Biochemist: The target is an IS30 family transposase from Gammaproteobacteria: MKNRVSIDDRPDIVDDKSRSGDWEIDSVIGKGHSGALVTIVERVTKYTVSAQVNSKSAADVTKATINLLNPFKDIVHTITADNGKEFSYHEKISQALSAEVYFAHPYSSWERGVK

The starting nanobody, numbered sequentially, is: QVQLQESGGGLVAAGGSLRLSCAASGNTSSILMVGWYRQAPGKERELVASIFINGRTNYADSVKGRFTISRDNAKNTVYLAMASLKPEDTAVYYCAAVSGSATTTTGNLEELYNYWGQGTQVTVSS

Predicted structure:
């Protein structure tokens, strides 16, 4: 994944939860053999927005992420995601939302602090 | 859950002013955004103004410069100050909040508002 930025470089204010606008993409979950759910959580309010996508492809996940957060782009500061290949187009997400995208360490979902 | 109650509607002459109030109760700390919508007879409901938890505001072009949205956190109340009112502003005005959770495939902003007040009538006479 090109130009990935680690959660280690995420500003401390995100961990403090002292402001709104820091979002976490929780997971892309498929049930059965088709489809997936993209779920995004605002870390302070726990506001949760979801969309069903046809696949876990980078294209489908990117489109869904932009569509879900575009209504809130005036208050999107950061987006934190895991290292799944479905986030390969993170630079497109960052450009569309004017937001910084950060990636959790492998196997360290607790680092995101939403769960 | 969140409950919203509008007040302050009424009859006013063109050029006049009104201030609408939206009192929120319940889990108000979870509110990400509050918006004012309006619906005139025979028309689709439209967003008038919104205020985010961080204080940023947005306005429909038709009301910019005449309407102001604001918030009093101590009272858990959002206001819509309406000045220079026109007959075209006649509508039922609804307060709505983005809180809790939503599911959408379209990204339509109105679909994200999951709590709605009952509405208050504003009538602007010519």
């Amino acid at each position: 994944m090109k130009n990935r930025v680690s959660i280690d470089d995420r500003p401390d204010i995100v961990d403090d939860k002292s402001r709104s606008g820091d979002w976490e993409i929780d997971s892309v979950i498929g049930k059965g053999h088709s489809g997936a759910l993209v779920t995004i959580v605002e870390r302070v309010t726990k506001y949760t927005v979801s969309a069903q996508v046809n696949s876990k492809s980078a294209a489908d996940v990117t489109k869904a992420t932009i569509n879900l957060l575009n209504p809130f782009k005036d208050i999107v500061h950061t987006i934190t995601a895991d290292n799944g290949k479905e986030f390969s187009y993170h630079e497109k997400i960052s450009q569309a939302l004017s937001a910084e995208v950060y990636f959790a360490h492998p196997y360290s979902s607790w680092e995101r602090g939403v769960k | 859950q969140v409950q919203l109650q509008e007040s302050g509607g009424g009859l006013v002459a063109a050029g006049g002013s009104l201030r609408l109030s939206c009192a929120a109760s319940g889990n108000t700390s979870s509110i990400l955004m509050v918006g004012w919508y309006r619906q005139a007879p025979g028309k689709e409901r439209e967003l008038v103004a919104s205020i985010f938890i961080n204080g940023r505001t947005n306005y429909a072009d038709s009301v910019k410069g005449r309407f102001t949205i604001s918030r009093d956190n101590a009272k858990n109340t959002v206001y819509l100050a309406m000045a220079s009112l026109k007959p075209e502003d006649t509508a039922v005005y609804y307060c709505a909040a983005v809180s809790g959770s939503a599911t959408t495939t379209t990204g339509n902003l109105e679909e994200l508002y999951n709590y709605w007040g009952q509405g208050t009538q504003v009538t602007v006479s010519s």

Structural biologist: All structures and outcomes here are computed predictions, not measurements.

Biochemist: In the binder's CDR3, Gly100 makes a backbone-to-backbone hydrogen bond with the target's Thr48. Would G100D be predicted to disrupt binding?

Structural biologist: Yes, severely, and the mutant has no reliable modelled pose. Thr48 lies in a strand, and pairing with it may leave little room for a charged side chain. The starting design remains the template, our best so far.

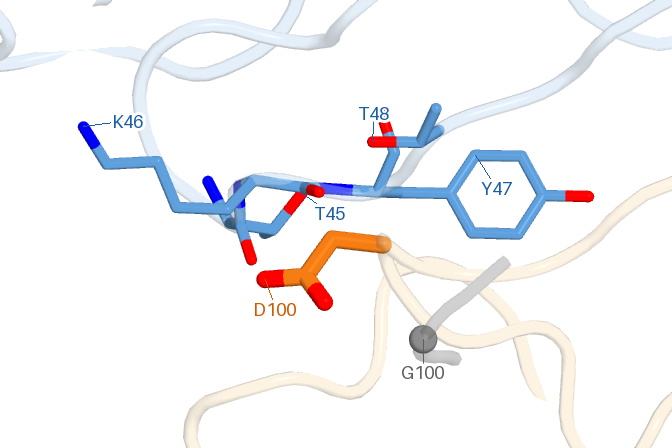
G100D laid onto the template's pose near target Thr45 to Thr48, with the old side chain gray, the new orange and target residues blue throughout the close-ups. Throughout, dashed lines are the polar contacts of just the one model drawn; some don't hold up in repeat predictions, and the text doesn't count them.

Biochemist: Binder Gly107 grazes target Asn67 and Pro71. Would dropping G107L from the panel mean missing a better binder?

Structural biologist: No, predicted binding is about the same. Leucine settles against target Asn67, Leu68 and Pro71, but the added contact brings no clear gain, so glycine stays.

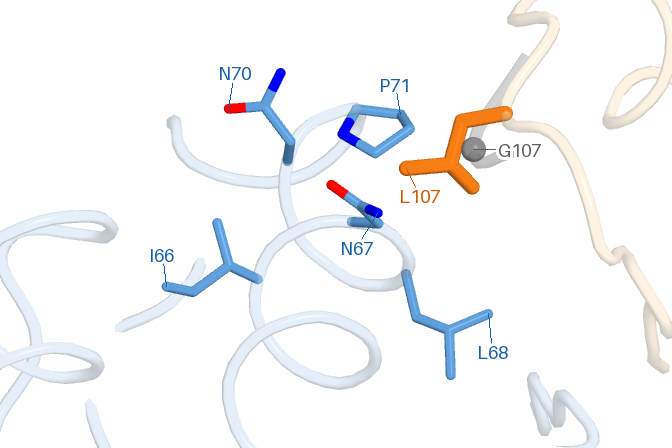
G107L beside target Asn67, Leu68 and Pro71.

Biochemist: In CDR1, Ser30 just brushes target Thr45. Is the S30D mutant expected to bind worse than the template?

Structural biologist: Yes, worse, and its placement is uncertain. Such a faint original contact doesn't explain the loss, though the added charge may be unwelcome.

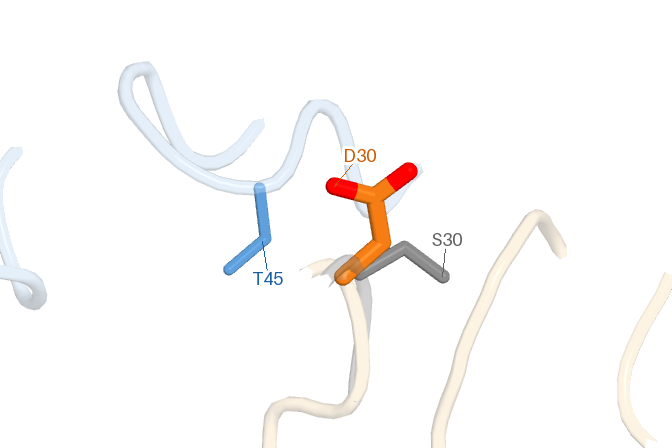
S30D beside target Thr45.

Biochemist: Binder Ala102 pairs its backbone with target Thr48 and Ser50. How does A102R compare with the template?

Structural biologist: It is predicted to underperform badly, with no dependable pose. A long, charged side chain probably cannot fit where the backbones run so close.

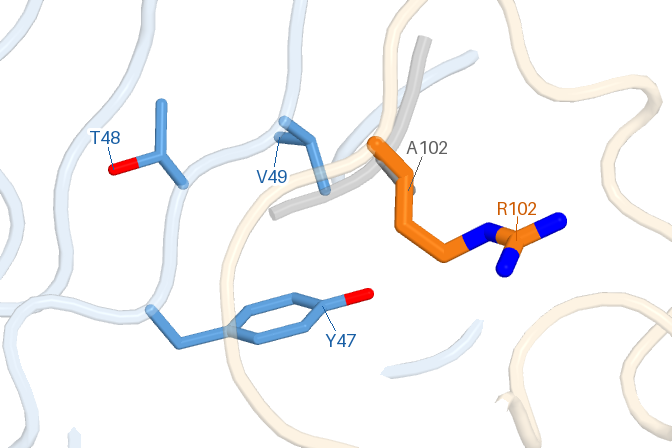
A102R beside target Tyr47, Thr48 and Val49.

Biochemist: Binder Ser101 rests against target Thr48. With S101Y, is binding tightened or loosened?

Structural biologist: Seemingly neither, by the prediction. Tyrosine keeps that contact and hydrogen-bonds to target Ser50, while binder Ala102 gains contact with target Tyr47. Side chains alternate direction along a strand, which may give position 101 more room than its neighbours. We keep serine.

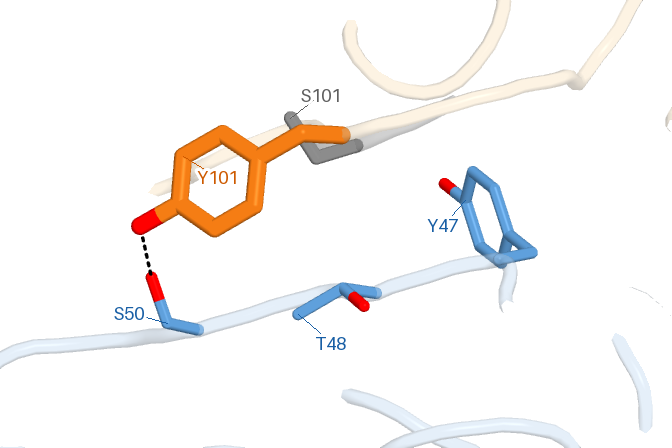
S101Y beside target Tyr47, Thr48 and Ser50.

Biochemist: Would S101Q, replacing that same serine against Thr48, disrupt binding?

Structural biologist: No, predicted binding looks undisturbed. Glutamine only skims target Tyr47 and Thr48, and binder Leu112 gains a backbone hydrogen bond to Tyr47. The side chain at 101 seems to contribute little, and the template stands.

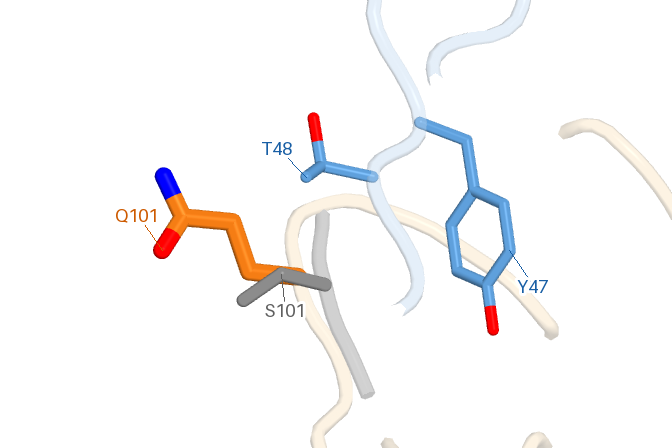
S101Q beside target Tyr47 and Thr48.

Biochemist: Binder Ser29 lightly touches target Thr45, and Gly100 pairs with Thr48. Would I miss a better binder by dropping S29R+G100D?

Structural biologist: No, drop it; predicted binding falls steeply and the pose is unreliable. G100D did that alone, so we learn little about S29R.

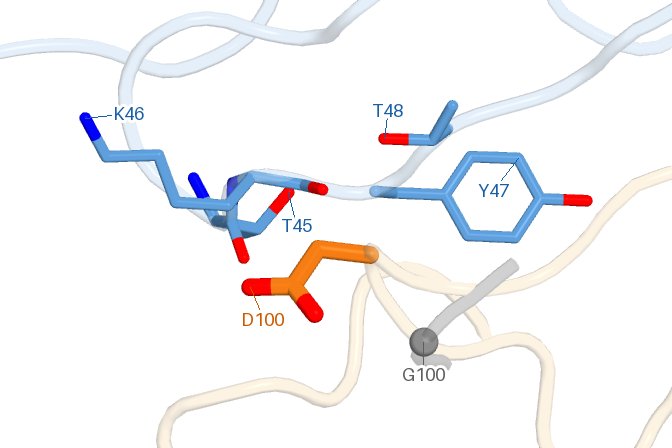
G100D from the double mutant, laid onto the template's pose near target Thr45 to Thr48.

Biochemist: Back to binder Ala102 and its backbone bonds with target Thr48 and Ser50. Is A102P worse than the template?

Structural biologist: Yes, far worse in the prediction, with no trustworthy pose. Proline lacks an amide hydrogen and restricts the backbone, so it probably breaks the pairing. Together with arginine, it suggests this site needs a small residue able to form a strand.

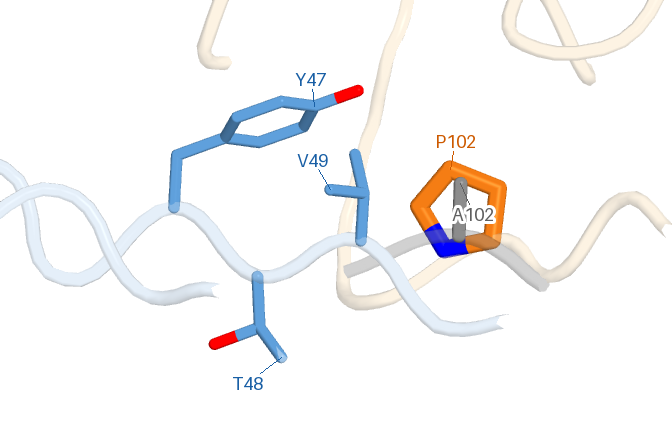
A102P beside target Tyr47, Thr48 and Val49.

Biochemist: In CDR2, Asn54 lies against target Ile75. How would you evaluate N54G?

Structural biologist: It probably matches the template's predicted binding. Glycine makes a backbone hydrogen bond to target Ser20, and binder Ile53 meets Thr45, but binder Leu32 loses target Ile75 and Met33 loses Phe72. Gains and losses may cancel, and asparagine stays.

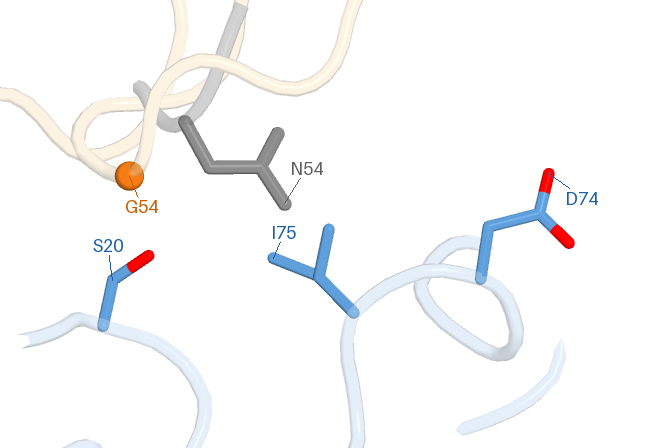
N54G near target Ser20, Asp74 and Ile75.

Biochemist: Binder Arg56 leans on target Asp74 and hydrogen-bonds to its backbone, while binder Val98 sits against Tyr47 and Phe72. Does R56H+V98G tighten or loosen binding?

Structural biologist: It tightens, by the look of the prediction, and this becomes the template. His56 still touches and hydrogen-bonds to Asp74, whereas Gly98 hardly reaches Tyr47. Binder Leu112 gains a backbone hydrogen bond to Tyr47, while Leu32 loses its packing on target Ile75 and Ser101 on Thr48. Removing valine might let CDR3 settle differently, but neither substitution appears alone, so neither can take the credit.

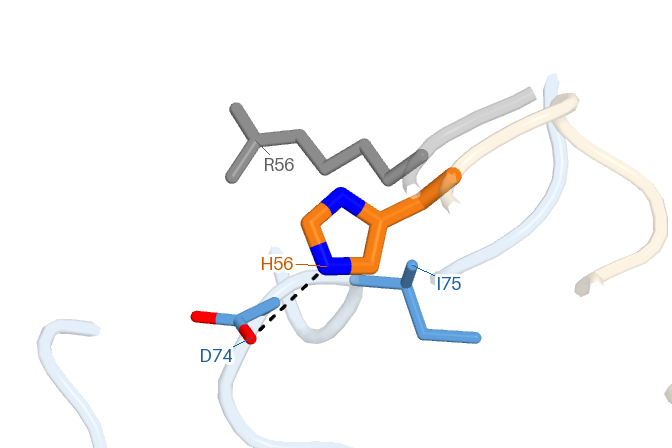
R56H beside target Asp74 and Ile75.

Biochemist: Binder Leu112 now has that bond to Tyr47 and contacts target Pro71 and Phe72. Would L112W disrupt binding?

Structural biologist: No, it enhances predicted binding and is carried forward. Tryptophan keeps those interactions, reaches target Val49 and Leu68, and hydrogen-bonds to the Leu68 backbone. Its broad ring probably covers this hydrophobic patch better, with the ring NH supplying a polar anchor.

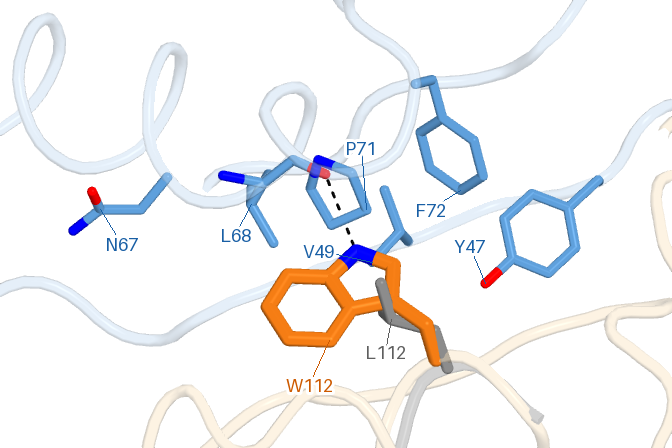
L112W among target Tyr47, Val49, Leu68, Pro71 and Phe72.

Biochemist: In this template, binder Ser101 only grazes target Thr48. Would leaving out S101P cost me a better binder?

Structural biologist: No, predicted binding declines sharply, and no convincing pose emerges. Tyrosine and glutamine were tolerated in the earlier template, so size is unlikely to be the problem. Proline probably distorts the backbone between the paired residues 100 and 102.

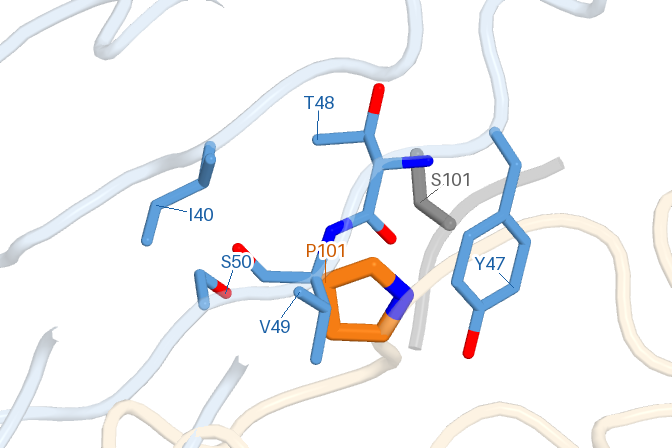
S101P laid onto the template's pose near target Tyr47 to Ser50.

Biochemist: Binder Ile53 makes only glancing contact with target Ser20 and Thr45. Is I53S worse than the template?

Structural biologist: Yes, it is predicted to be far worse. Serine hydrogen-bonds to Ser20 and binder Leu32 regains target Ile75, while Ala102 loses Tyr47. These shifts hardly explain so large a drop; perhaps isoleucine supports the shape of CDR2.

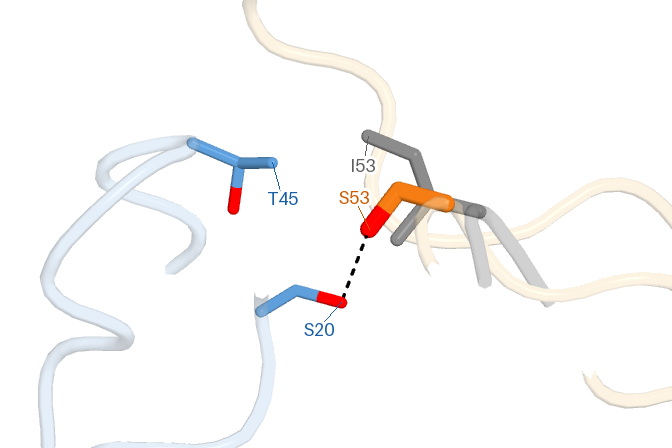
I53S beside target Ser20 and Thr45.

Biochemist: Binder Thr104 pairs its backbone with target Ser50 and touches Leu68. How does T104V fare?

Structural biologist: It is predicted to outperform the template, and replaces it. Both interactions persist, although binder Trp112 loses contact with target Val49. Valine keeps threonine's branched, strand-friendly shape but swaps the hydroxyl for a methyl, which probably suits the nonpolar Leu68 better.

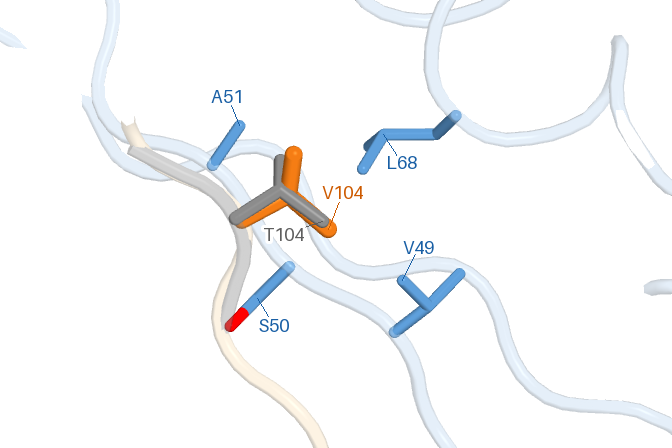
T104V beside target Val49, Ser50, Ala51 and Leu68.

Biochemist: Binder Trp112 lies against target Leu68, Pro71 and Phe72, with hydrogen bonds to Tyr47 and the Leu68 backbone. Is binding tightened or loosened by W112M?

Structural biologist: Loosened, according to the prediction, so tryptophan stays. Methionine touches the same residues and keeps the backbone bond to Tyr47, but loses the bond to Leu68, and binder Ala102 slips off Tyr47. As with leucine, hydrophobicity alone seems a poor substitute for the ring and its NH.

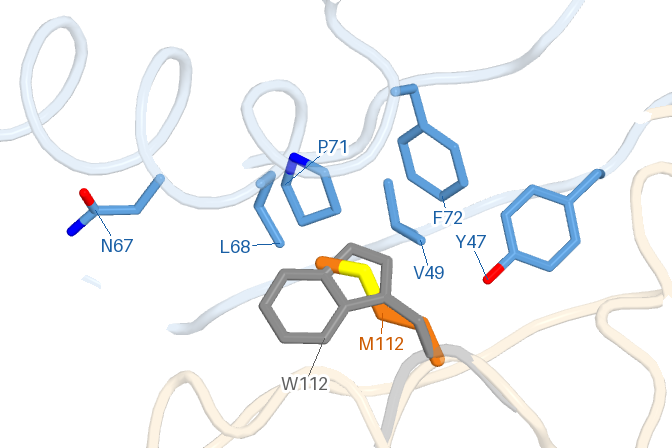
W112M among target Tyr47, Leu68, Pro71 and Phe72.

Biochemist: Which design comes out best overall?

Structural biologist: The one carrying R56H+V98G+T104V+L112W, with a confidently modelled interface and far better predicted binding than the start: QVQLQESGGGLVAAGGSLRLSCAASGNTSSILMVGWYRQAPGKERELVASIFINGHTNYADSVKGRFTISRDNAKNTVYLAMASLKPEDTAVYYCAAGSGSATVTTGNLEEWYNYWGQGTQVTVSS

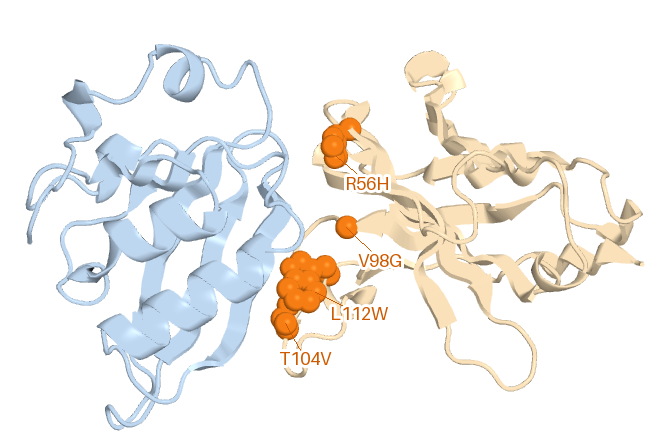
The final complex, with the target pale blue, the binder pale orange and side chains that differ from the start as orange spheres.

Biochemist: So what does this target want from a binder?

Structural biologist: The predictions favor a CDR3 that pairs with the target's strand at Thr48 and Ser50, using glycine at binder position 100, a small residue like alanine at 102, and nonpolar valine at 104 against target Leu68. They favor tryptophan at 112, covering target Leu68, Pro71 and Phe72 and donating a hydrogen bond.

Hydrophobic binder residues complete the modelled interface: Leu32 against target Trp23, Glu42, Tyr47 and Phe72, Met33 and Phe52 against Phe72, and Leu109 against Pro71. Binder Phe52 and His56 meet target Ile75, and His56 also touches Asp74, though its benefit is predicted only in combination with Gly98.

Binder positions 54, 101 and 107 tolerate some change without predicted gain. The predictions argue against proline at 101 or 102, arginine at 102, aspartate at 30 or 100, and trading Ile53 for serine.